# Reviewing a minibinder against a DUF86 domain-containing protein

The binder covered a mostly helical surface of a DUF86 domain-containing protein, where aromatic and aliphatic side chains lay among glutamates, lysines and adjoining loops. All structures here were computed rather than measured, and every effect on binding is a prediction drawn from them.

Target sequence: MRRDIKLYVNDILDAILAIEKFVEGMNFEKFKRDDKTSSAVIRKFEIIGEATKHIPDEIRQKYPNIPWKEMAGFRDKLIHFYFGIKYELVWNTIKIELPELKNKIEKVLKELGGE

Starting binder, 69 residues: MKEEIERVVERGGDFSMIYALAYLSELYERLRAEGKLSEEEIEEVIDEAVEIFFEAMRERAERRARARQ

The binder made contact through its second helix, the loop preceding it, and part of its third helix. Each step applied mutations to the incumbent, the best design up to that point.

## 1. L21V

L21V shortened a side chain in the binder's second helix that touched target Phe74, Leu89 and Thr93. As a variant of the starting design, it was a stronger predicted binder and became the incumbent.

Val21 kept Phe74 and Leu89 but let go of Thr93, and the pose shifted. Binder Ile18 gained target Glu70 and Thr93, and binder Leu24 gained Leu89, while binder Ala20, Ala22 and Val50 lost contacts. The smaller side chain probably let the helix settle differently.

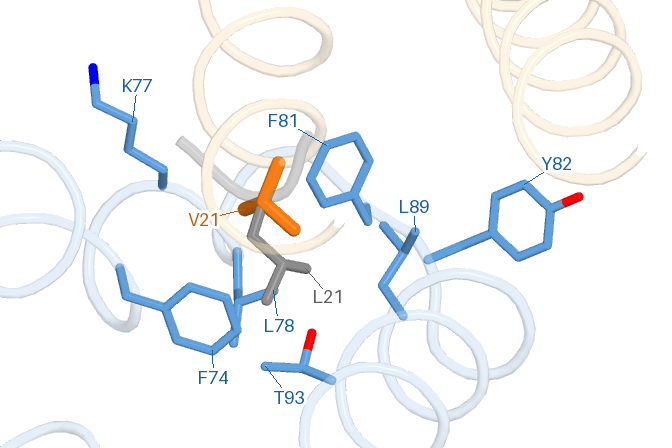
L21V near target Phe74, Leu89 and Thr93, with the old side chain gray, the new one orange and target residues blue. Throughout, dashed lines are the polar contacts of just the one model drawn; only those that persist from model to model count as bonds in the text.

## 2. Y28Q and E29Y

Y28Q and E29Y changed second-helix neighbors that, in the shifted pose, both touched target His80, with Glu29 also hydrogen bonding to it. The variant was predicted to engage the target less strongly than the incumbent did, and was dropped.

Gln28 lay against target Phe81, while Tyr29 found no lasting partner. Binder Asp47 gained a salt bridge to target Lys86, but binder Leu24 lost target Leu89. Leaving His80 may explain the cost, though neither mutation could be singled out.

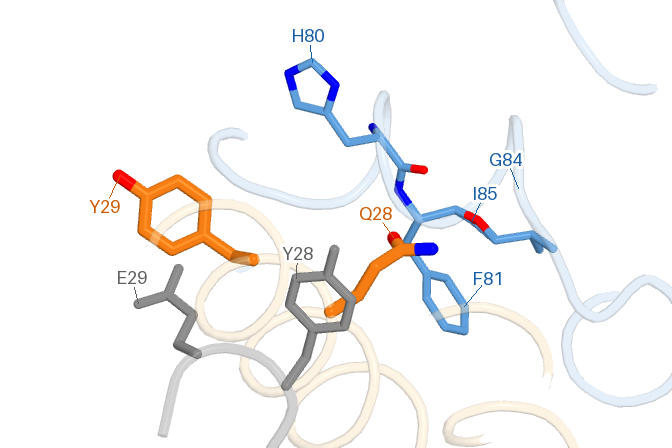
Y28Q and E29Y beside target His80 and Phe81.

## 3. A22Y

A22Y enlarged a second-helix alanine that only grazed target Glu70 and Lys77. Its computed effect on binding was roughly neutral, and the incumbent stayed.

Tyr22 hydrogen bonded to the target backbone at Lys69 and Gly73 and leaned on Glu70, Gly73 and Lys77. The added contacts did not explain the result; the cost of desolvating and ordering a tyrosine may have offset them.

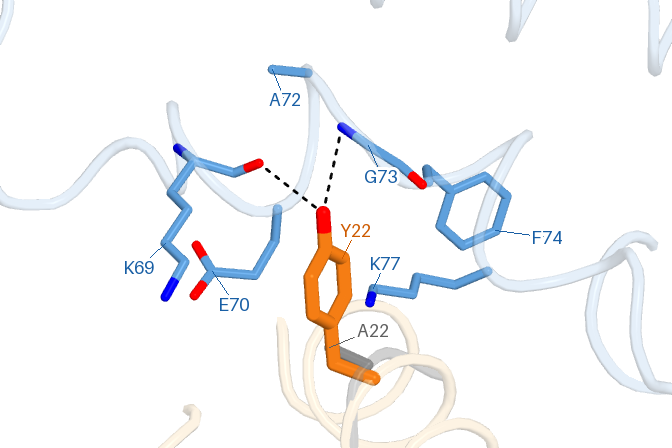
A22Y with target Lys69, Glu70, Gly73 and Lys77.

## 4. Y28I

Y28I replaced the binder ring resting on target His80 with a branched aliphatic group. Here, predicted binding got worse, and Tyr28 was retained.

Ile28 met target Leu78 and Phe81 instead, while Ile46 in the binder's third helix lost Phe81. As in step 2, position 28 had left His80, suggesting that the tyrosine's contact with that ring was useful.

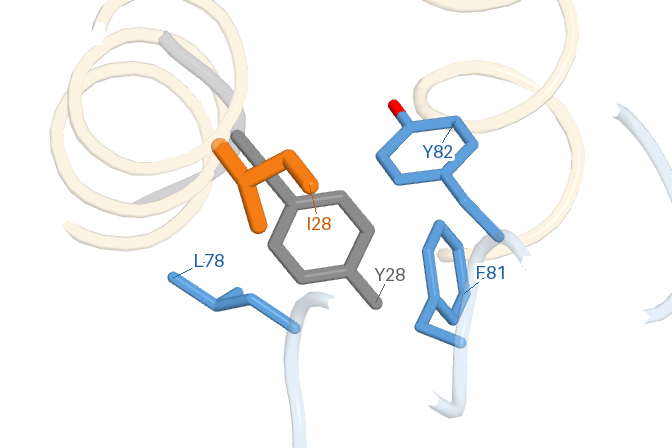
Y28I near target Leu78, Phe81 and Tyr82, with the old binder laid onto the new pose.

## 5. F15K and Y19F

F15K put a charge in the binder loop, where Phe15 touched target Pro67, Glu100, Leu101 and Lys104. Y19F removed the hydroxyl from a second-helix ring lying against target Pro67 and Glu70. Judged against the incumbent, the variant's predicted hold was far looser, and it was discarded.

The binder could not be placed reliably, so no new contacts could be read. Losing the loop's aromatic ring was a plausible cause, but this pair alone could not establish it.

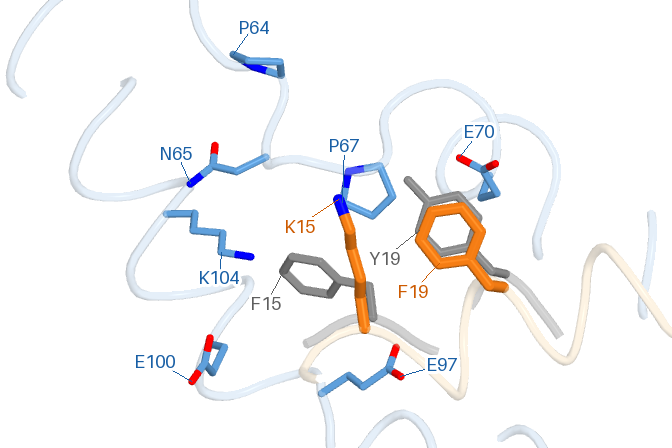
F15K and Y19F with target Pro67, Glu70, Glu100 and Lys104.

## 6. I18F and Y19H

I18F and Y19H altered the start of the second helix. Ile18 had touched target Pro67, Glu70, Phe74 and Thr93, and Tyr19 shared the first two. The variant was a stronger predicted binder than the incumbent, and both mutations were carried forward.

Phe18 kept those contacts and its backbone hydrogen bond to target Glu97, and also reached target Phe45, Met71 and Leu101. His19 gave up Pro67 but hydrogen bonded to Glu70, and binder Asp14 lost contact with target Glu100. Fuller occupation of a hydrophobic pocket, the new polar bond, or both could account for the gain.

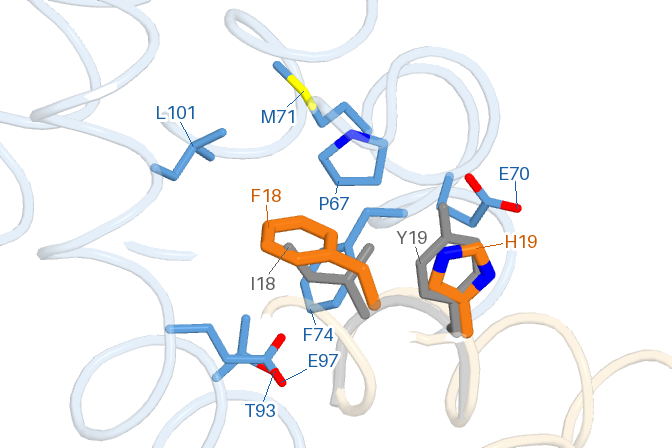
I18F and Y19H among target Pro67, Glu70, Met71, Phe74 and Leu101.

## 7. F15N

F15N substituted a small amide for the loop ring that spanned target Pro67, Glu100, Leu101 and Lys104. In the model, the variant engaged the target far less strongly than the incumbent did, and it was set aside.

Asn15 still touched Pro67 and hydrogen bonded to target Lys104 and the Asn65 backbone, but lost Glu100 and Leu101. Polar bonds, which compete with water, apparently could not replace the nonpolar surface the ring had buried.

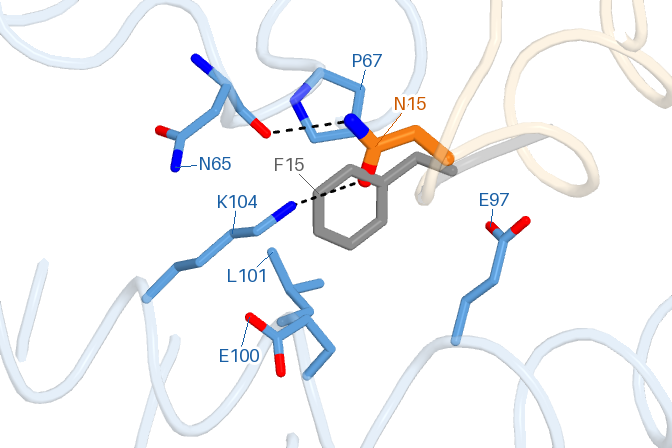
F15N near target Asn65, Pro67, Leu101 and Lys104.

## 8. F18A and Y28D

F18A removed the binder ring from the pocket around target Met71 and Phe74, and Y28D placed an acid where tyrosine had met target His80. The predicted effect on binding was strongly unfavorable, so neither was kept.

No dependable arrangement of the complex emerged. Stripping large side chains from two separate parts of the helix probably weakened both attachments, in unknown proportions.

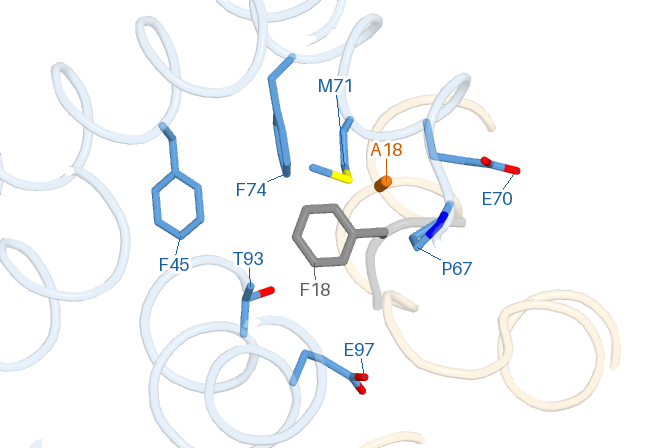
F18A with target Phe45, Pro67, Met71 and Phe74.

## 9. F18L and S25T

F18L exchanged the same pocket-filling ring for leucine, while S25T added a methyl group to a second-helix residue touching target Lys77. With this pair, computed binding got much worse, and the incumbent stood.

Leu18 retained only target Phe74, Thr93 and the backbone bond to Glu97. Thr25 kept Lys77 and added target His80. The lost pocket contacts suggested that hydrophobicity without the ring's reach was insufficient, although threonine may also have contributed.

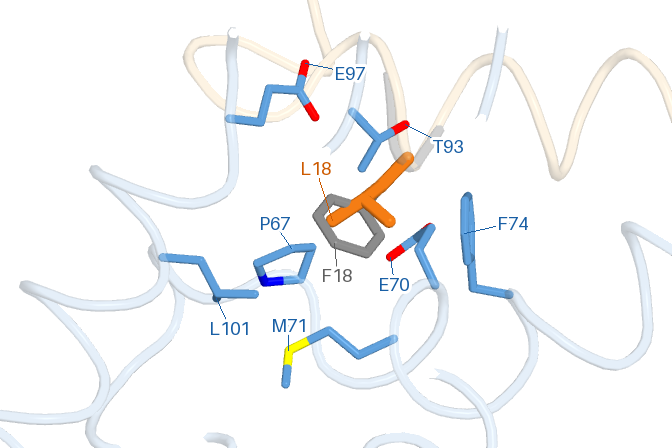
F18L beside target Met71, Phe74, Thr93 and Leu101.

## 10. V21A and E29N

V21A trimmed the binder valine touching target Phe74 and Leu89, and E29N shortened and neutralized the hydrogen-bond partner of target His80. Compared with the incumbent's, the variant's modelled grip was much looser, and it went no further.

Ala21 reached only Phe74, and Asn29 scarcely brushed His80. Either loss could have mattered. Together with step 1, this hinted that position 21 suited an intermediate size.

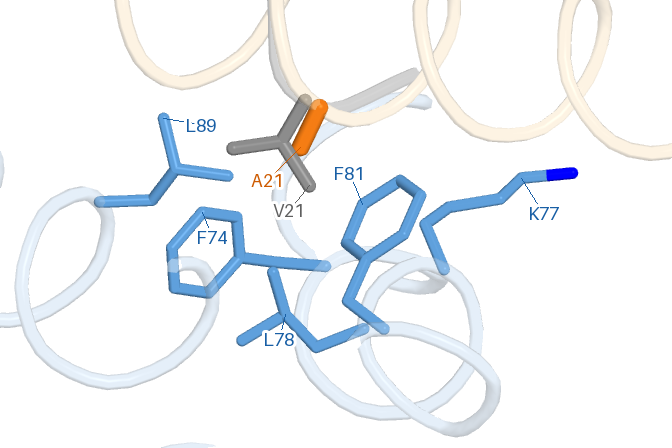
V21A near target Phe74, Leu78 and Leu89.

## 11. F18S and L24M

F18S put a small polar group in place of the ring contacting target Met71, Phe74 and Leu101. L24M changed a second-helix leucine lying against target Phe81 and Leu89. The variant was predicted to be a far weaker binder than the incumbent and was rejected.

Its position on the target was too uncertain to assign contacts. An emptied hydrophobic pocket would fit steps 8 and 9, but the methionine's part remained unknown.

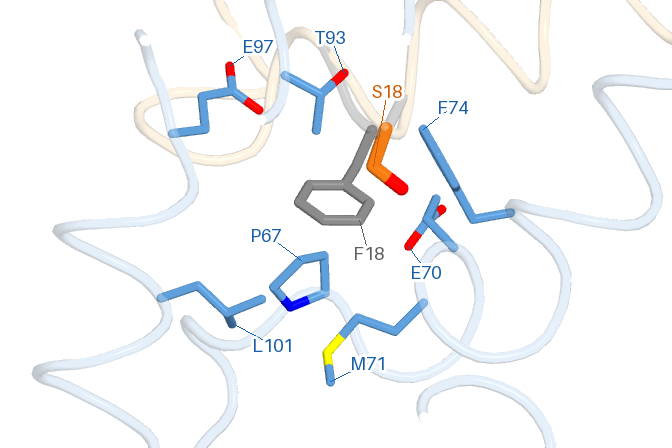
F18S near target Met71, Phe74 and Leu101, with the variant laid onto the earlier design's pose.

## 12. F15S and F18H

F15S and F18H replaced the two binder phenylalanines that shared target Pro67 and Leu101. The variant was expected to engage the target much less strongly than the incumbent did, so both phenylalanines stayed.

Again, no trustworthy placement was found. Histidine is aromatic but smaller and more polar than phenylalanine, and serine offers little nonpolar surface, so the pair probably left this hydrophobic patch poorly covered.

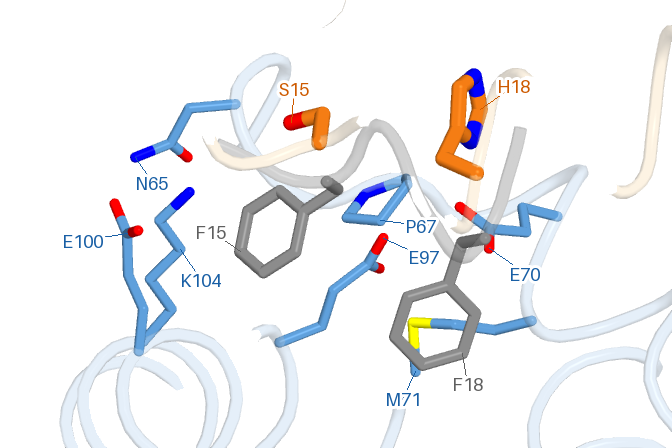
F15S and F18H with target Pro67, Met71, Glu100 and Lys104.

## 13. F15K

F15K, this time alone, replaced the loop ring against target Pro67, Glu100, Leu101 and Lys104. Its computed effect on binding was highly unfavorable, and the incumbent was unchanged.

Lys15 kept Pro67, hydrogen bonded to the target's Pro64 backbone, and used its own backbone to bond to target Glu97. It lost the ring's other partners, which again pointed to burial as the likely need. F15K thus caused a large predicted loss even without the Y19F of step 5.

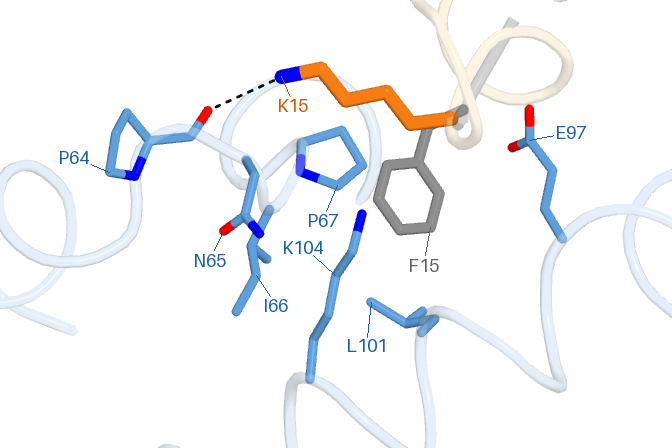
F15K among target Pro64, Pro67, Glu97 and Leu101.

## 14. M17I and A22T

M17I and A22T introduced beta-branched residues into the second helix. Met17 had touched target Leu89, Asn92, Thr93 and Glu97, while Ala22 hardly reached target Glu70 and Lys77. With these mutations, predicted binding got better, and the variant became the incumbent.

Ile17 traded Leu89 for target Ile96 and kept its backbone bond to Glu97, while Thr22 settled against Lys77. Binder Asp14 and Asp47 also gained contact with target Glu100 and Ile85, respectively. The compact side chains may have fitted more snugly, but neither was tested alone.

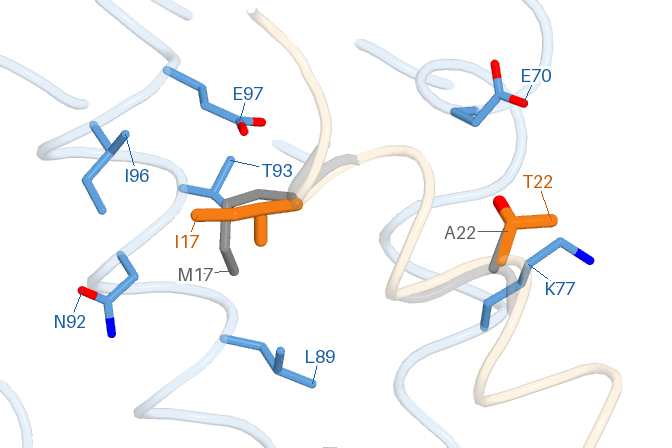
M17I and A22T with target Lys77, Asn92, Thr93 and Ile96.

## 15. F15N and T22Y

F15N again removed the ring from target Pro67, Glu100, Leu101 and Lys104, now alongside T22Y at the binder's contact with target Lys77. Against the incumbent, the predicted hold was looser, and neither mutation was adopted.

Asn15 touched Pro67 and bonded to the target's Asn65 backbone, while Tyr22 covered target Lys69, Glu70 and Lys77. Binder Asp14 gained a salt bridge to Lys104, and binder Ser25 bonded to the Lys77 backbone. These additions may have softened the loss relative to step 7, though the incumbents differed.

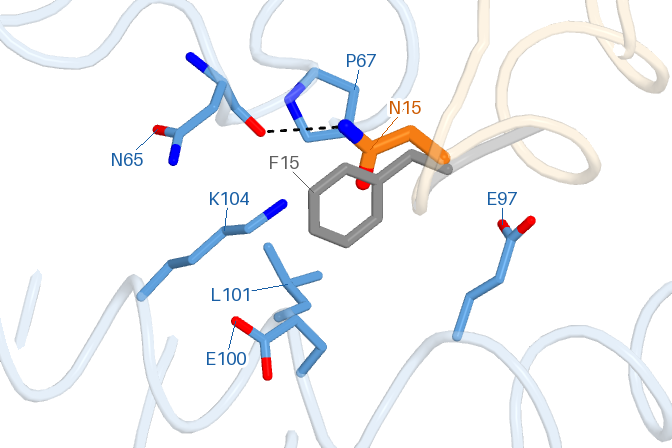
F15N beside target Asn65, Pro67, Glu100 and Lys104.

## 16. F15L and D47L

F15L made the loop's contact with target Pro67, Glu100, Leu101 and Lys104 aliphatic. D47L replaced a third-helix aspartate that hydrogen bonded to target Tyr82 and touched Ile85. The variant was a weaker predicted binder than the incumbent and was not retained.

Leu15 kept all the ring's partners and added target Glu97, whereas Leu47 kept only Ile85. Binder His19 gained Pro67, and binder Phe18 lost target Glu70. The cost could have come from the missing Tyr82 bond, leucine's smaller surface in the loop, or both.

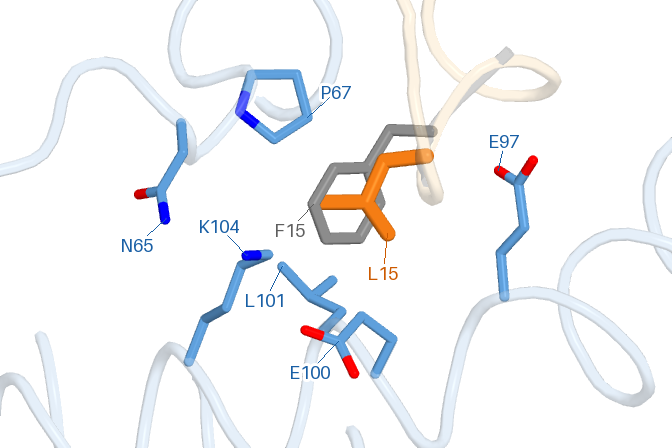
F15L with target Pro67, Glu97, Leu101 and Lys104.

## 17. I17M and S25P

I17M restored methionine where isoleucine touched target Asn92, Thr93, Ile96 and Glu97, and S25P put proline at the binder's contact with target Lys77. The variant was predicted to engage the target far less strongly than the incumbent did, and was dropped.

Met17 exchanged Ile96 for target Leu89, and Pro25 added target His80 and Phe81. Binder Glu26 gained a salt bridge to Lys77, but binder Tyr28 lost its contact with His80 and Glu29 its hydrogen bond. Because earlier incumbents had carried Met17, the likelier cause was proline, which lacks a backbone hydrogen-bond donor and can distort a helix.

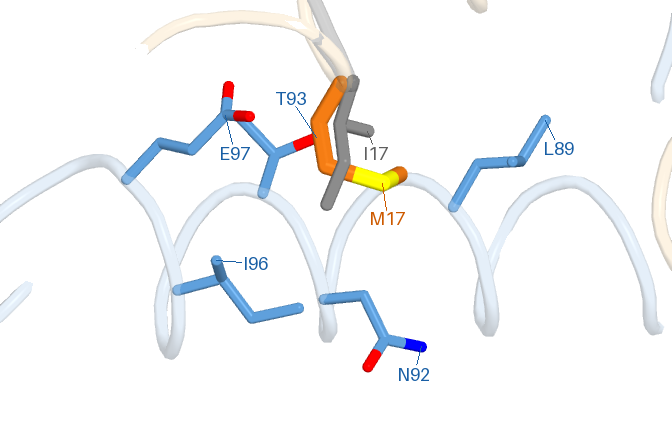
I17M near target Leu89, Asn92, Thr93 and Ile96.

## The resulting design

The best design came from step 14 and carried M17I, I18F, Y19H, L21V and A22T. Its predicted binding was far better than that of the starting design, and its interface was modelled with confidence.

Final binder: MKEEIERVVERGGDFSIFHAVTYLSELYERLRAEGKLSEEEIEEVIDEAVEIFFEAMRERAERRARARQ

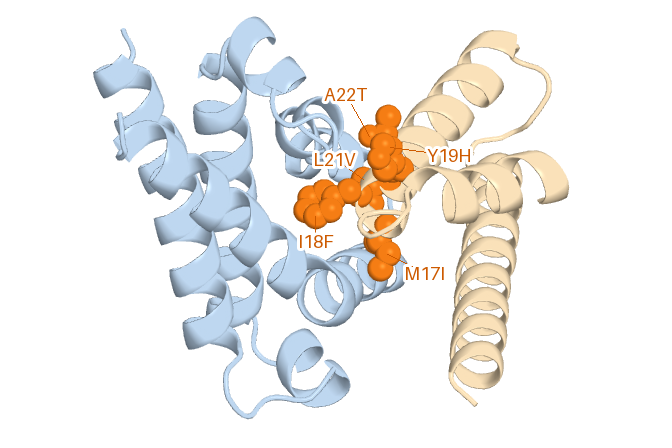
The whole final complex, with the target pale blue, the binder pale orange and side chains that differ from the start as orange spheres.

## What this target wants from a binder

The predictions favored phenylalanines at binder positions 15 and 18, together covering target Pro67, Met71, Phe74 and Leu101. The evidence was most direct at 15, where asparagine or lysine alone caused large predicted losses despite new hydrogen bonds. Position 18 was only changed in pairs, but every variant that gave up its phenylalanine fared far worse. Nearby, the backbone of binder residues 16 to 18 hydrogen bonded to target Glu97 in both the starting and final designs.

Along the second helix, the models preferred valine at 21, against target Phe74 and Leu89. With support from paired mutations only, they also favored isoleucine at 17 beside target Ile96, histidine at 19 bonding to target Glu70, and threonine at 22 against target Lys77. Farther along, they favored keeping binder Tyr28 and, less certainly, Glu29 on target His80, and binder Asp47 on target Tyr82.

The predictions argued against small or polar replacements for either phenylalanine, and probably against alanine at 21 and proline within the second helix. Extra hydrogen bonds or salt bridges did not make up for lost aromatic packing.